Nanobody against a HIRAN domain: what each mutation does at the interface

The target is the HIRAN domain-containing protein from Amphimedon queenslandica.

Target sequence: MATSASSSTMSEFSVQSYIRGYHAYMHMWEPFVGEQIQLKKEPDNPHDRFSVAVEKNGLIVGHIPYNLAPTVSAFLSRPRNSGVAEVTGSKVNRGAGYGLEIPCTYKFYGPKPYIDKLKTIFSNLNCDGVL

Starting nanobody: QVQLVESGGGLVQPGGSLRLSCAASGFINSNSLMGWYRQAPGKQRELVARFFDDLLTDYADSVKGRFTISGDNAKNTVYLQMNSLKPEDTAVYYCNAVVLRRDERRPGKEYWGQGTQVTVSS

Folding the sequences together gives this model.
């Protein structure tokens, strides 16, 4: 078999984060560490047009954090780009009335230029000047 | 605070071209999603194009291949080049900015321009 040149142009990037809103879906889903769940854009969501859901077997079971959602939505709009959430722990309540969340790693795949751009945007969110 | 001012709208014949500009006053950075939306009479506002920096762009299917969004960071300005215009492109075009927040639990801060009319008519 000939060596695939296309495998050298694909890259990946992961970020540790949370699946938000688990309290609304806990009757439908009990996550386990290592479980991978699909990401699905929700452009028709009336509360957030940038919303990206975490979807298991056709059912929404949570959402990506608000500050990551516009970037991830744009990333997932490209045909060769994809992503999943991988559960890393049990449900938590981090306070401030935001409910239950599931710790996870979001994993993104795609051609290196898009992955590099995603890394840059996420890095800037930790140091952004938006007030 | 960010203020957005659109320009470049007008009357043009089918097949023609227009270039819209959106000048931002205030702080805009790489954490900002810039976009163009449009609203025809009696219809809901719809996405036309959005732009994160230089690589993460997105277009409505109806404008792909005809419209191009771009930015000029030195002028703090975003452009929409509209070619091969059709009567169905007639609408008020609005510039939008979403400035992302460090707080993962809060949506980005949204800013809208006042709009610029584009009319495509023979």
């Amino acid at each position: 078999m000939a060596t695939s040149a296309s495998s050298s142009t694909m890259s990946e990037f992961s970020v540790q984060s949370y699946i938000r809103g688990y309290h609304a879906y806990m009757h439908m889903w009990e996550p386990f560490v290592g479980e991978q769940i699909q990401l699905k854009k929700e452009p028709d969501n009336p509360h957030d047009r940038f919303s990206v859901a975490v979807e298991k077997n056709g059912l929404i079971v949570g959402h990506i954090p608000y500050n990551l959602a516009p970037t991830v939505s744009a990333f997932l709009s490209r045909p060769r780009n994809s992503g999943v959430a991988e559960v890393t722990g049990s449900k938590v309540n981090r306070g401030a009335g935001y409910g239950l969340e599931i710790p996870c790693t979001y994993k993104f795949y795609g051609p290196k230029p898009y992955i590099d751009k995603l890394k840059t945007i996420f890095s800037n969110l930790n140091c952004d000047g938006v007030l | 605070q960010v203020q957005l001012v659109e320009s470049g709208g007008g009357l043009v014949q089918p097949g023609g071209s227009l270039r819209l500009s959106c000048a931002a006053s205030g702080f805009i950075n790489s954490n900002s999603l810039m976009g163009w939306y449009r609203q025809a009479p009696g219809k809901q506002r719809e996405l036309v194009a959005r732009f994160f920096d230089d690589l993460l762009t997105d277009y409505a299917d109806s404008v792909k291949g005809r419209f191009t969004i771009s930015g000029d960071n030195a002028k703090n300005t975003v452009y929409l080049q509209m070619n091969s215009l059709k009567p169905e492109d007639t609408a008020v075009y609005y510039c939008n900015a979403v400035v992302l927040r460090r707080d993962e639990r809060r949506p980005g801060k949204e800013y809208w321009g006042q709009g610029t009319q584009v009319t495509v008519s023979s």

Every structure and every outcome below is a prediction model's opinion of the interface; nothing here has been measured in a lab.

1. The first mutant carries Asp58Gly, at the end of the nanobody's CDR2 (residues are counted straight along each chain, not by an antibody scheme). Asp58Gly and binding to the target: predicted direction, none. The starting nanobody is the first incumbent, and it stays. Its Asp58 hydrogen-bonds to the target's Ser77, and Gly58, with no side chain to offer, makes no steady contact. The likely reading is that this one polar contact contributes little to the predicted binding.

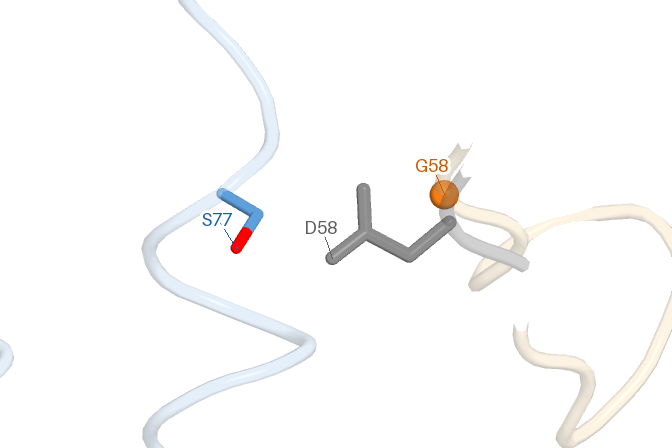
Close-up of Asp58Gly, with the old side chain in gray, the new one in orange and the target's Ser77 in blue. Here and below, any dashes link polar atoms that lie close in one sampled model; the text counts only contacts that most of the models share.

2. The next mutant combines Asn29Leu in CDR1, Arg50His in CDR2 and Glu104Tyr in CDR3. Where these three are made together, this binder's predicted affinity slips a long way, so the incumbent stays. In the incumbent, Glu104 forms a salt bridge with the target's Arg94, though it also sits near the like-charged Glu101, and its backbone pairs with that of Tyr66. Tyr104 keeps the backbone pairing and gains hydrogen bonds to Arg94 and Glu101, but it has no charge to offer Arg94. His50 trades a hydrogen bond to Ser73 for contact with Phe50, while residue 29 touches nothing steadily before or after. Ser30 and Asn31 also lose their hydrogen bonds to Asn124. The missing salt bridge may matter, but three mutations arrived together and none can be blamed alone.

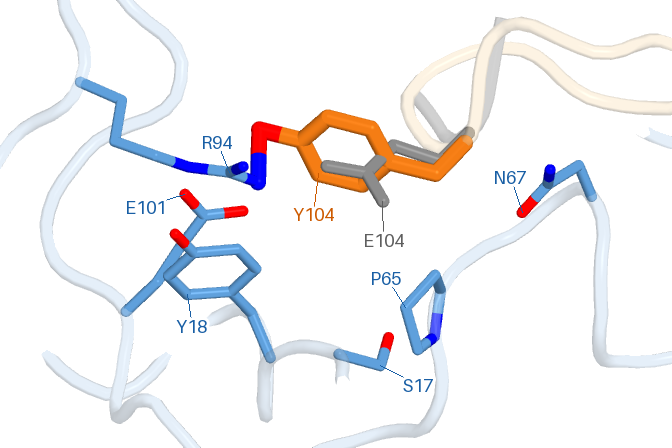
Close-up of Glu104Tyr with the target's Ser17, Tyr18, Pro65, Asn67, Arg94 and Glu101.

3. This mutant has a single mutation, Gly108Asn, late in CDR3. Our model suggests that Gly108Asn enhances recognition of the target, and the mutant becomes the new incumbent. Gly108 has no steady contact with the target. Asn108 uses its side chain to hydrogen-bond to the backbone of Tyr66, and the neighboring Glu104 now also rests against Pro65. The probable gain is a polar side chain that finds a partner where there was none.

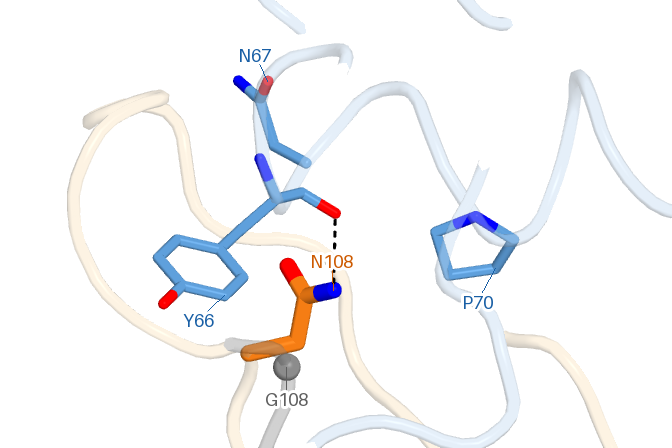
Close-up of Gly108Asn with the target's Tyr66, Asn67 and Pro70.

4. Here the mutation is Phe52Met, in the middle of CDR2. Phe52Met and binding to the target: predicted direction, none, and the incumbent keeps Phe52. The phenylalanine lies against Pro70, Thr71, Ala74 and Ile121 of the target. Met52 holds on to all of these except Ala74, and elsewhere Val99 picks up a contact with Leu131. Both side chains are large and greasy, which plausibly explains why the swap is tolerated.

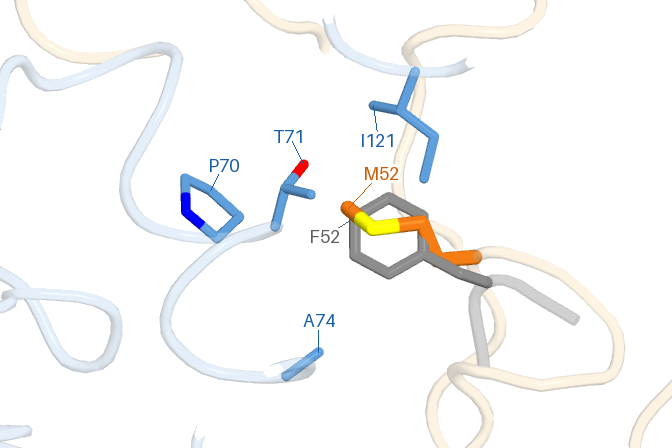
Close-up of Phe52Met with the target's Pro70, Thr71, Ala74 and Ile121.

5. Three mutations come together in this mutant: Leu55Ile and Asp58Asn in CDR2, and Arg105Glu in CDR3. Where they are made, this binder's affinity is predicted to slip, and the incumbent stays. Ile55 keeps the contacts Leu55 has with Pro113 and Tyr114. Asp58 hydrogen-bonds to Ser77 and, in this incumbent, also forms a salt bridge with Arg78; Asn58 only grazes that area. Arg105 lies against Tyr98 with the like-charged Arg94 nearby, whereas Glu105 touches Tyr98 and Arg20 but ends up close to the target's Glu101. Losing one salt bridge and placing two negative charges near each other could both hurt, and this mutant cannot separate them.

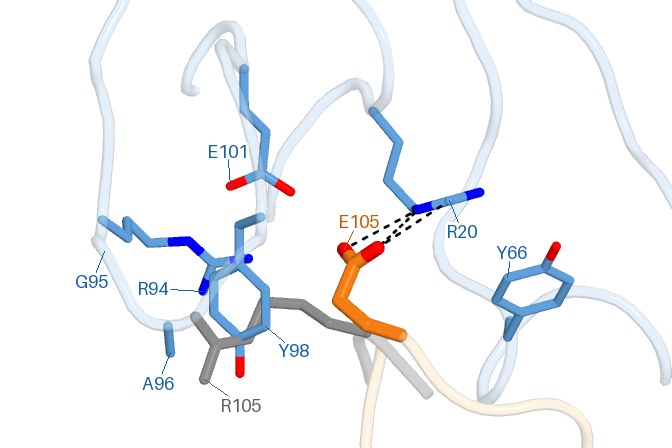
Close-up of Arg105Glu with the target's Arg20, Tyr66, Arg94, Gly95, Ala96, Tyr98 and Glu101.

6. This mutant joins Leu33Tyr in CDR1 with Leu100Lys and Arg105Phe in CDR3. Our model suggests that the trio strongly hinders recognition of the target, so the incumbent stays. Leu33 touches Phe50; Tyr33 touches Phe50, Pro70 and Ala74 and hydrogen-bonds to the backbone of Pro70. Leu100 sits against Pro70 and Leu125, while Lys100 loses Leu125 and gains a hydrogen bond to Thr71. Phe105 keeps Tyr98, adds Glu101 and no longer crowds Arg94 with a like charge. Contacts from Ser30 and Asn31 to Asn124 disappear, as does one from Thr57 to Arg78. A charged lysine in a greasy spot is a reasonable suspect, but the grouping leaves that unproven.

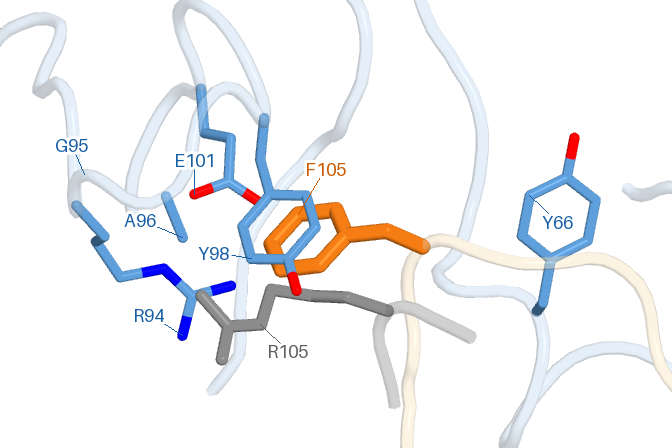
Close-up of Arg105Phe with the target's Tyr66, Arg94, Gly95, Ala96, Tyr98 and Glu101.

7. Now the mutations are Asp53Tyr in CDR2, plus Leu100Phe and Asn108Tyr in CDR3. The three together and binding to the target: predicted direction, steeply downward. The incumbent stays. Its Asp53 forms a salt bridge with Lys117, Leu100 lies against Pro70 and Leu125, and Asn108 hydrogen-bonds to the backbone of Tyr66. For the mutant, the model never settles on a placement it trusts, so there are no new contacts worth reading. The salt bridge and the Asn108 hydrogen bond are both put at risk, but which change does the damage is unknown.

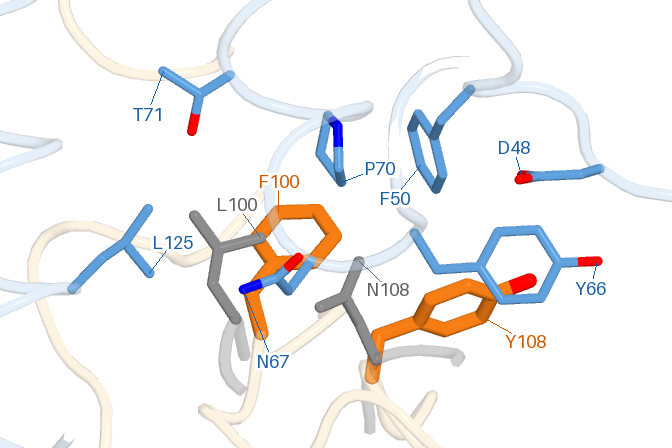
Close-up of Leu100Phe and Asn108Tyr with the target's Asp48, Phe50, Tyr66, Asn67, Pro70, Thr71 and Leu125.

8. This mutant carries Asn31Leu in CDR1, Leu56Glu in CDR2 and Leu100His in CDR3. Where these are made, this binder's predicted affinity slips badly, and the incumbent stays. In the incumbent, Asn31 touches Asn124 and Leu125, Leu56 touches Ala74, Tyr114 and Lys117, and Leu100 touches Pro70 and Leu125. Again the predicted placement is too uncertain to say what the new side chains do. Two greasy leucines give way to polar residues, which may well be part of the problem, though the mutations are not tested apart.

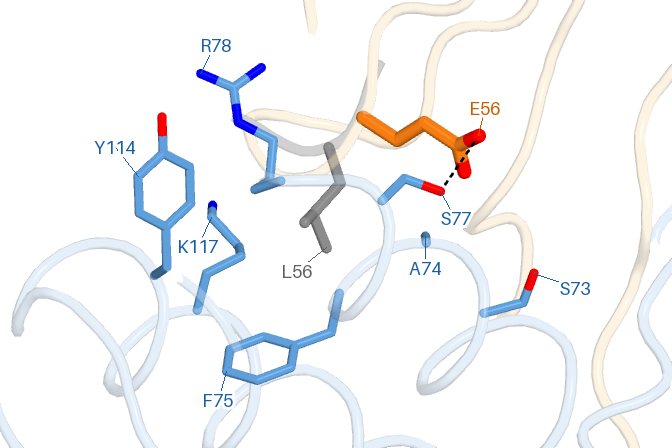
Close-up of Leu56Glu with the target's Ser73, Ala74, Phe75, Ser77, Arg78, Tyr114 and Lys117.

9. The mutations here are Asn29Ile in CDR1, Asp54Ser in CDR2 and Arg101Ser in CDR3. Our model suggests that this set enhances recognition of the target, and all three enter the new incumbent. Residue 29 has no steady contact in either version. Asp54 has none either, but Ser54 hydrogen-bonds to Arg78 through its backbone. Arg101 bonds to Asn67 through its backbone, and Ser101 does the same, so trimming that long side chain costs no listed contact. Around them, Ser30 swaps a hydrogen bond to Asn124 for a backbone one to Lys117, Asn31 lets go of Asn124, and Leu55 trades Pro113 for Ala74. The new bond at Ser54 may help, but the credit belongs to the set.

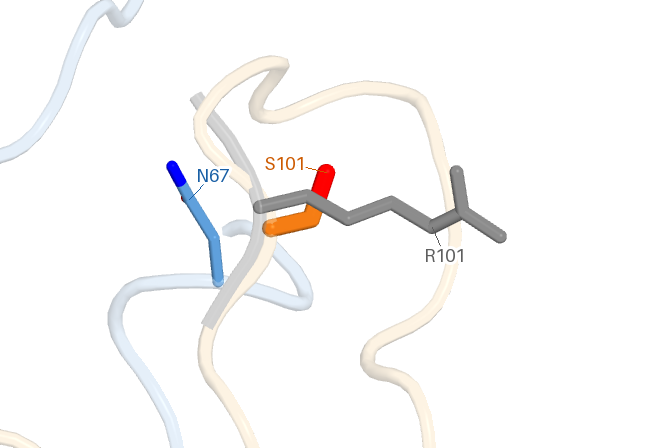
Close-up of Arg101Ser with the target's Asn67.

10. A single mutation, Leu33Lys, changes CDR1. Leu33Lys and binding to the target: predicted direction, sharply downward, so the incumbent keeps Leu33. Both side chains touch the target's Phe50, and the only listed loss is a backbone hydrogen bond from Leu55 to Arg78. A likely reason is that lysine brings a positive charge to a greasy, aromatic neighbor and finds no partner for it.

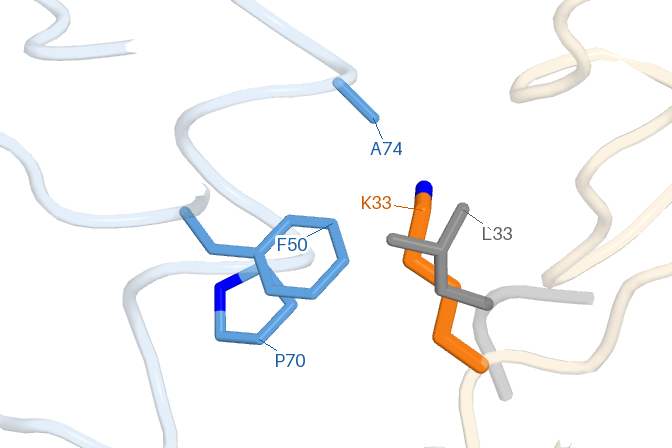
Close-up of Leu33Lys with the target's Phe50, Pro70 and Ala74.

11. The same position changes again, this time as Leu33Tyr alone. Where Leu33Tyr is made, this binder's affinity is predicted to climb, and the mutant becomes the new incumbent. Leu33 reaches only Phe50, while Tyr33 covers both Phe50 and Pro70. Tyr37 loses its hydrogen bond to Arg49 in the process. The broad aromatic ring probably suits this greasy pair, and its benefit seems to outweigh the lost bond.

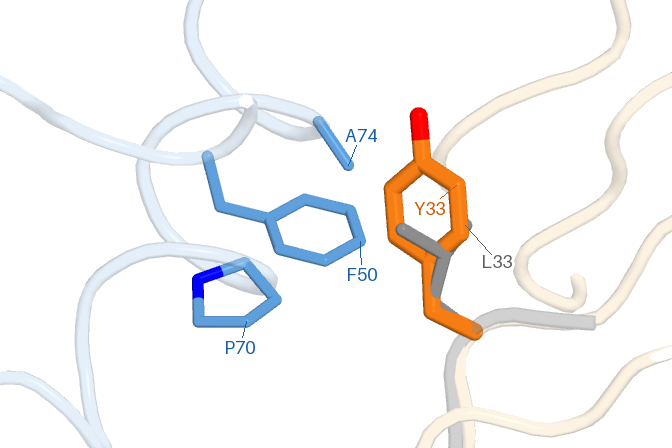
Close-up of Leu33Tyr with the target's Phe50, Pro70 and Ala74.

12. In this mutant, Val98Met alters CDR3. Our model suggests that Val98Met hinders recognition of the target, so Val98 stays in the incumbent. Both side chains touch Phe50, and the mutant even regains the hydrogen bond from Tyr37 to Arg49. The contacts do not explain the drop.

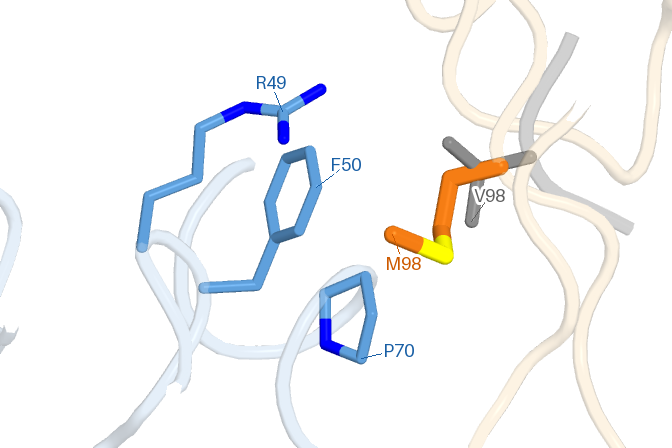
Close-up of Val98Met with the target's Arg49, Phe50 and Pro70.

13. Tyr33Arg puts a charged residue into CDR1. Tyr33Arg and binding to the target: predicted direction, downward. The incumbent keeps Tyr33. Arg33 still touches Phe50 but gives up Pro70, although Phe52 picks up Pro70 and Tyr37 regains its bond to Arg49. The likely cost is an aromatic ring exchanged for a positive charge with no listed partner.

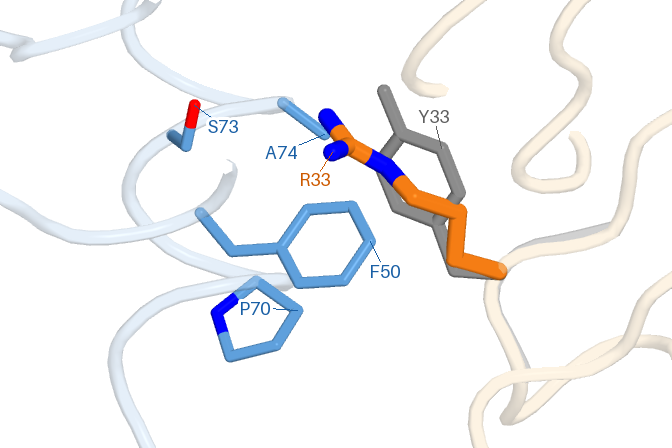
Close-up of Tyr33Arg with the target's Phe50, Pro70, Ser73 and Ala74.

14. Phe52Tyr revisits the center of CDR2. Where Phe52Tyr is made, this binder's predicted affinity slips heavily, and the incumbent stays. Phe52 lies against Thr71, Ala74 and Ile121; Tyr52 keeps only Ile121, and the whole nanobody shifts on the target. Tyr33 leaves Phe50 for Thr71, Asp53 no longer rests against Lys117, and Ser30 loses its bond to that same lysine. Tyr37 regains Arg49, without rescuing the prediction. The added hydroxyl probably sits poorly in a greasy patch.

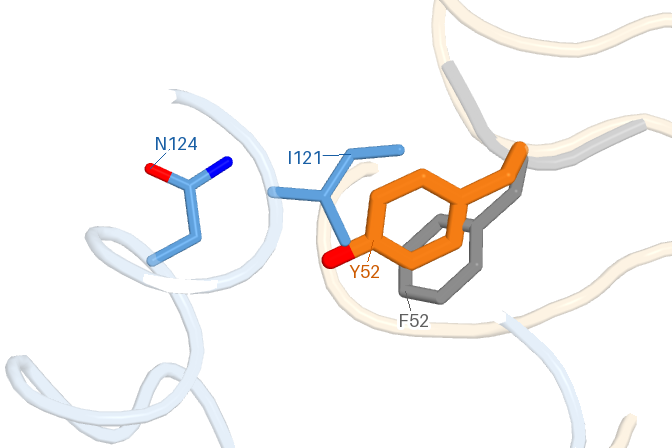
Close-up of Phe52Tyr, the old binder laid onto the new pose, with the target's Ile121 and Asn124.

15. Tyr33Val tests a small greasy residue in CDR1. Our model suggests that Tyr33Val strongly hinders recognition of the target, so Tyr33 remains in the incumbent. Val33 keeps Phe50 but loses Pro70. Backbone hydrogen bonds from Ser30 to Lys117 and from Ser54 to Arg78 vanish too, as does Phe52's contact with Ala74. New contacts from Tyr37 to Arg49, Arg50 to Phe50 and Leu55 to Pro113 do not make up for it. Valine is probably too small to cover what the tyrosine covers.

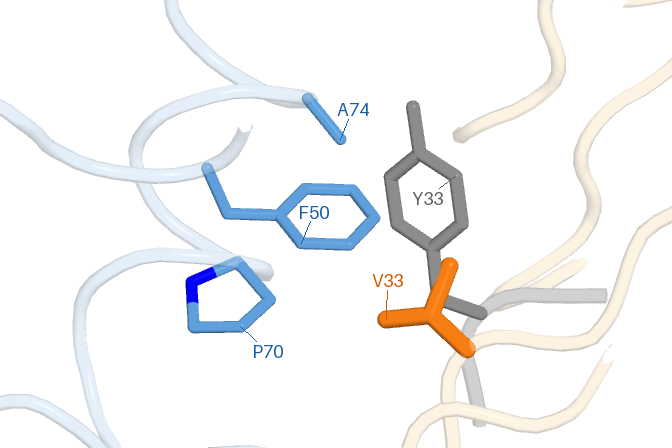
Close-up of Tyr33Val with the target's Phe50, Pro70 and Ala74.

16. This mutant combines Asp53Glu in CDR2 with Asp103Ser and Asn108Ile in CDR3. The trio and binding to the target: predicted direction, downward, and the incumbent stays. Glu53 keeps the salt bridge to Lys117, and residue 103 lies only at the fringe of Asn67 in both versions. Asn108 hydrogen-bonds to the backbone of Tyr66, whereas Ile108 turns to Phe50 instead. Ser30 and Ser101 also lose their backbone bonds, to Lys117 and Asn67. Isoleucine's side chain cannot hydrogen-bond, which may be the main cost, though the mutations came as a group.

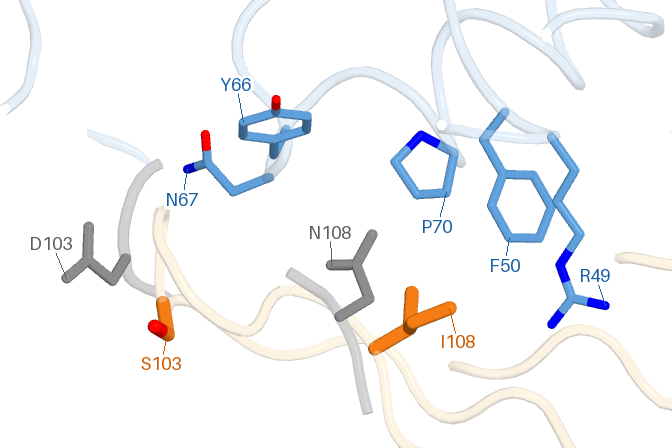
Close-up of Asn108Ile and Asp103Ser with the target's Arg49, Phe50, Tyr66, Asn67 and Pro70.

17. Leu100Ile makes a subtle change in CDR3. Where Leu100Ile is made, this binder's affinity is predicted to slip, and the incumbent keeps Leu100. Leucine touches both Pro70 and Leu125; isoleucine keeps only Leu125, while Tyr37 regains Arg49. The two residues are equally greasy, so the branched shape of isoleucine is the likelier culprit.

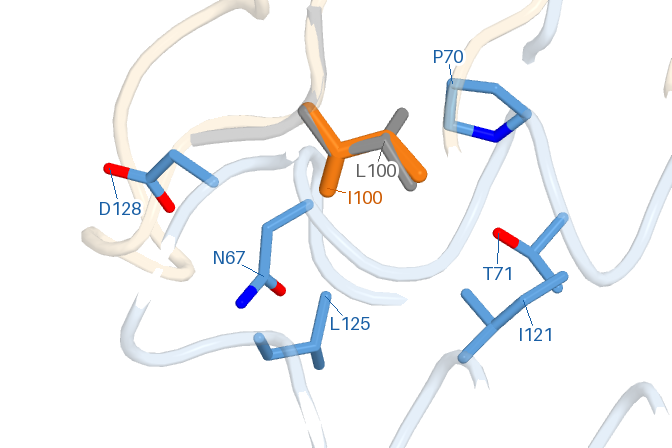
Close-up of Leu100Ile with the target's Asn67, Pro70, Thr71, Ile121, Leu125 and Asp128.

The overall best is therefore the Leu33Tyr mutant, which also carries Gly108Asn, Asn29Ile, Asp54Ser and Arg101Ser. It is predicted to bind far better than the starting nanobody, and the model is confident in its interface.

Final nanobody: QVQLVESGGGLVQPGGSLRLSCAASGFIISNSYMGWYRQAPGKQRELVARFFDSLLTDYADSVKGRFTISGDNAKNTVYLQMNSLKPEDTAVYYCNAVVLSRDERRPNKEYWGQGTQVTVSS

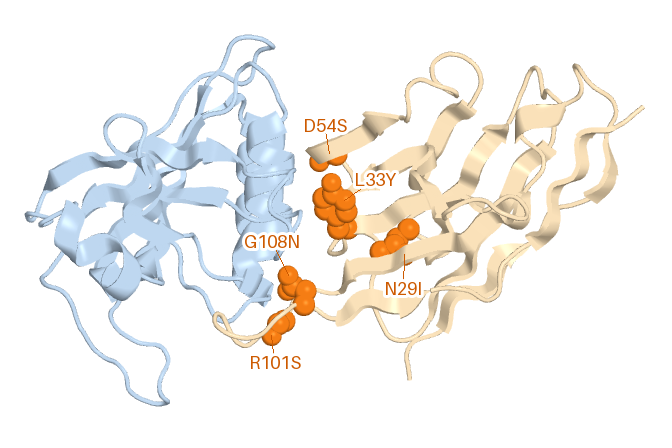
The whole final complex, target in pale blue and binder in pale orange, with the side chains that differ from the start as orange spheres.

So what does this target want from a binder? The predictions favor a greasy core with a few well-placed polar contacts around it. Position 33 wants a tyrosine over Phe50 and Pro70: leucine is predicted to be weaker, and lysine, arginine and valine all lose to the residue they replace. Position 52 wants a large, fully greasy side chain against Thr71, Ala74 and Ile121; methionine is tolerated, tyrosine is not. Leu100, against Pro70 and Leu125, is best left alone, since even isoleucine costs something and every other replacement appears in a losing group. Val98 is also worth keeping, for reasons the contacts do not show.

Around that core, the predictions favor asparagine at 108, bonded to the backbone of Tyr66. Keeping acids at 53 and 104, opposite Lys117 and Arg94, is sensible but less certain, because their replacements were only tried in groups. The same caution applies to Arg105: glutamate and phenylalanine there both came in losing groups. Small serines at 54 and 101 go with a gain, again as part of a set. Avoid placing unpaired charge near Phe50, and don't chase single hydrogen bonds: the one from Tyr37 to Arg49 returns in several mutants that are still predicted to bind worse.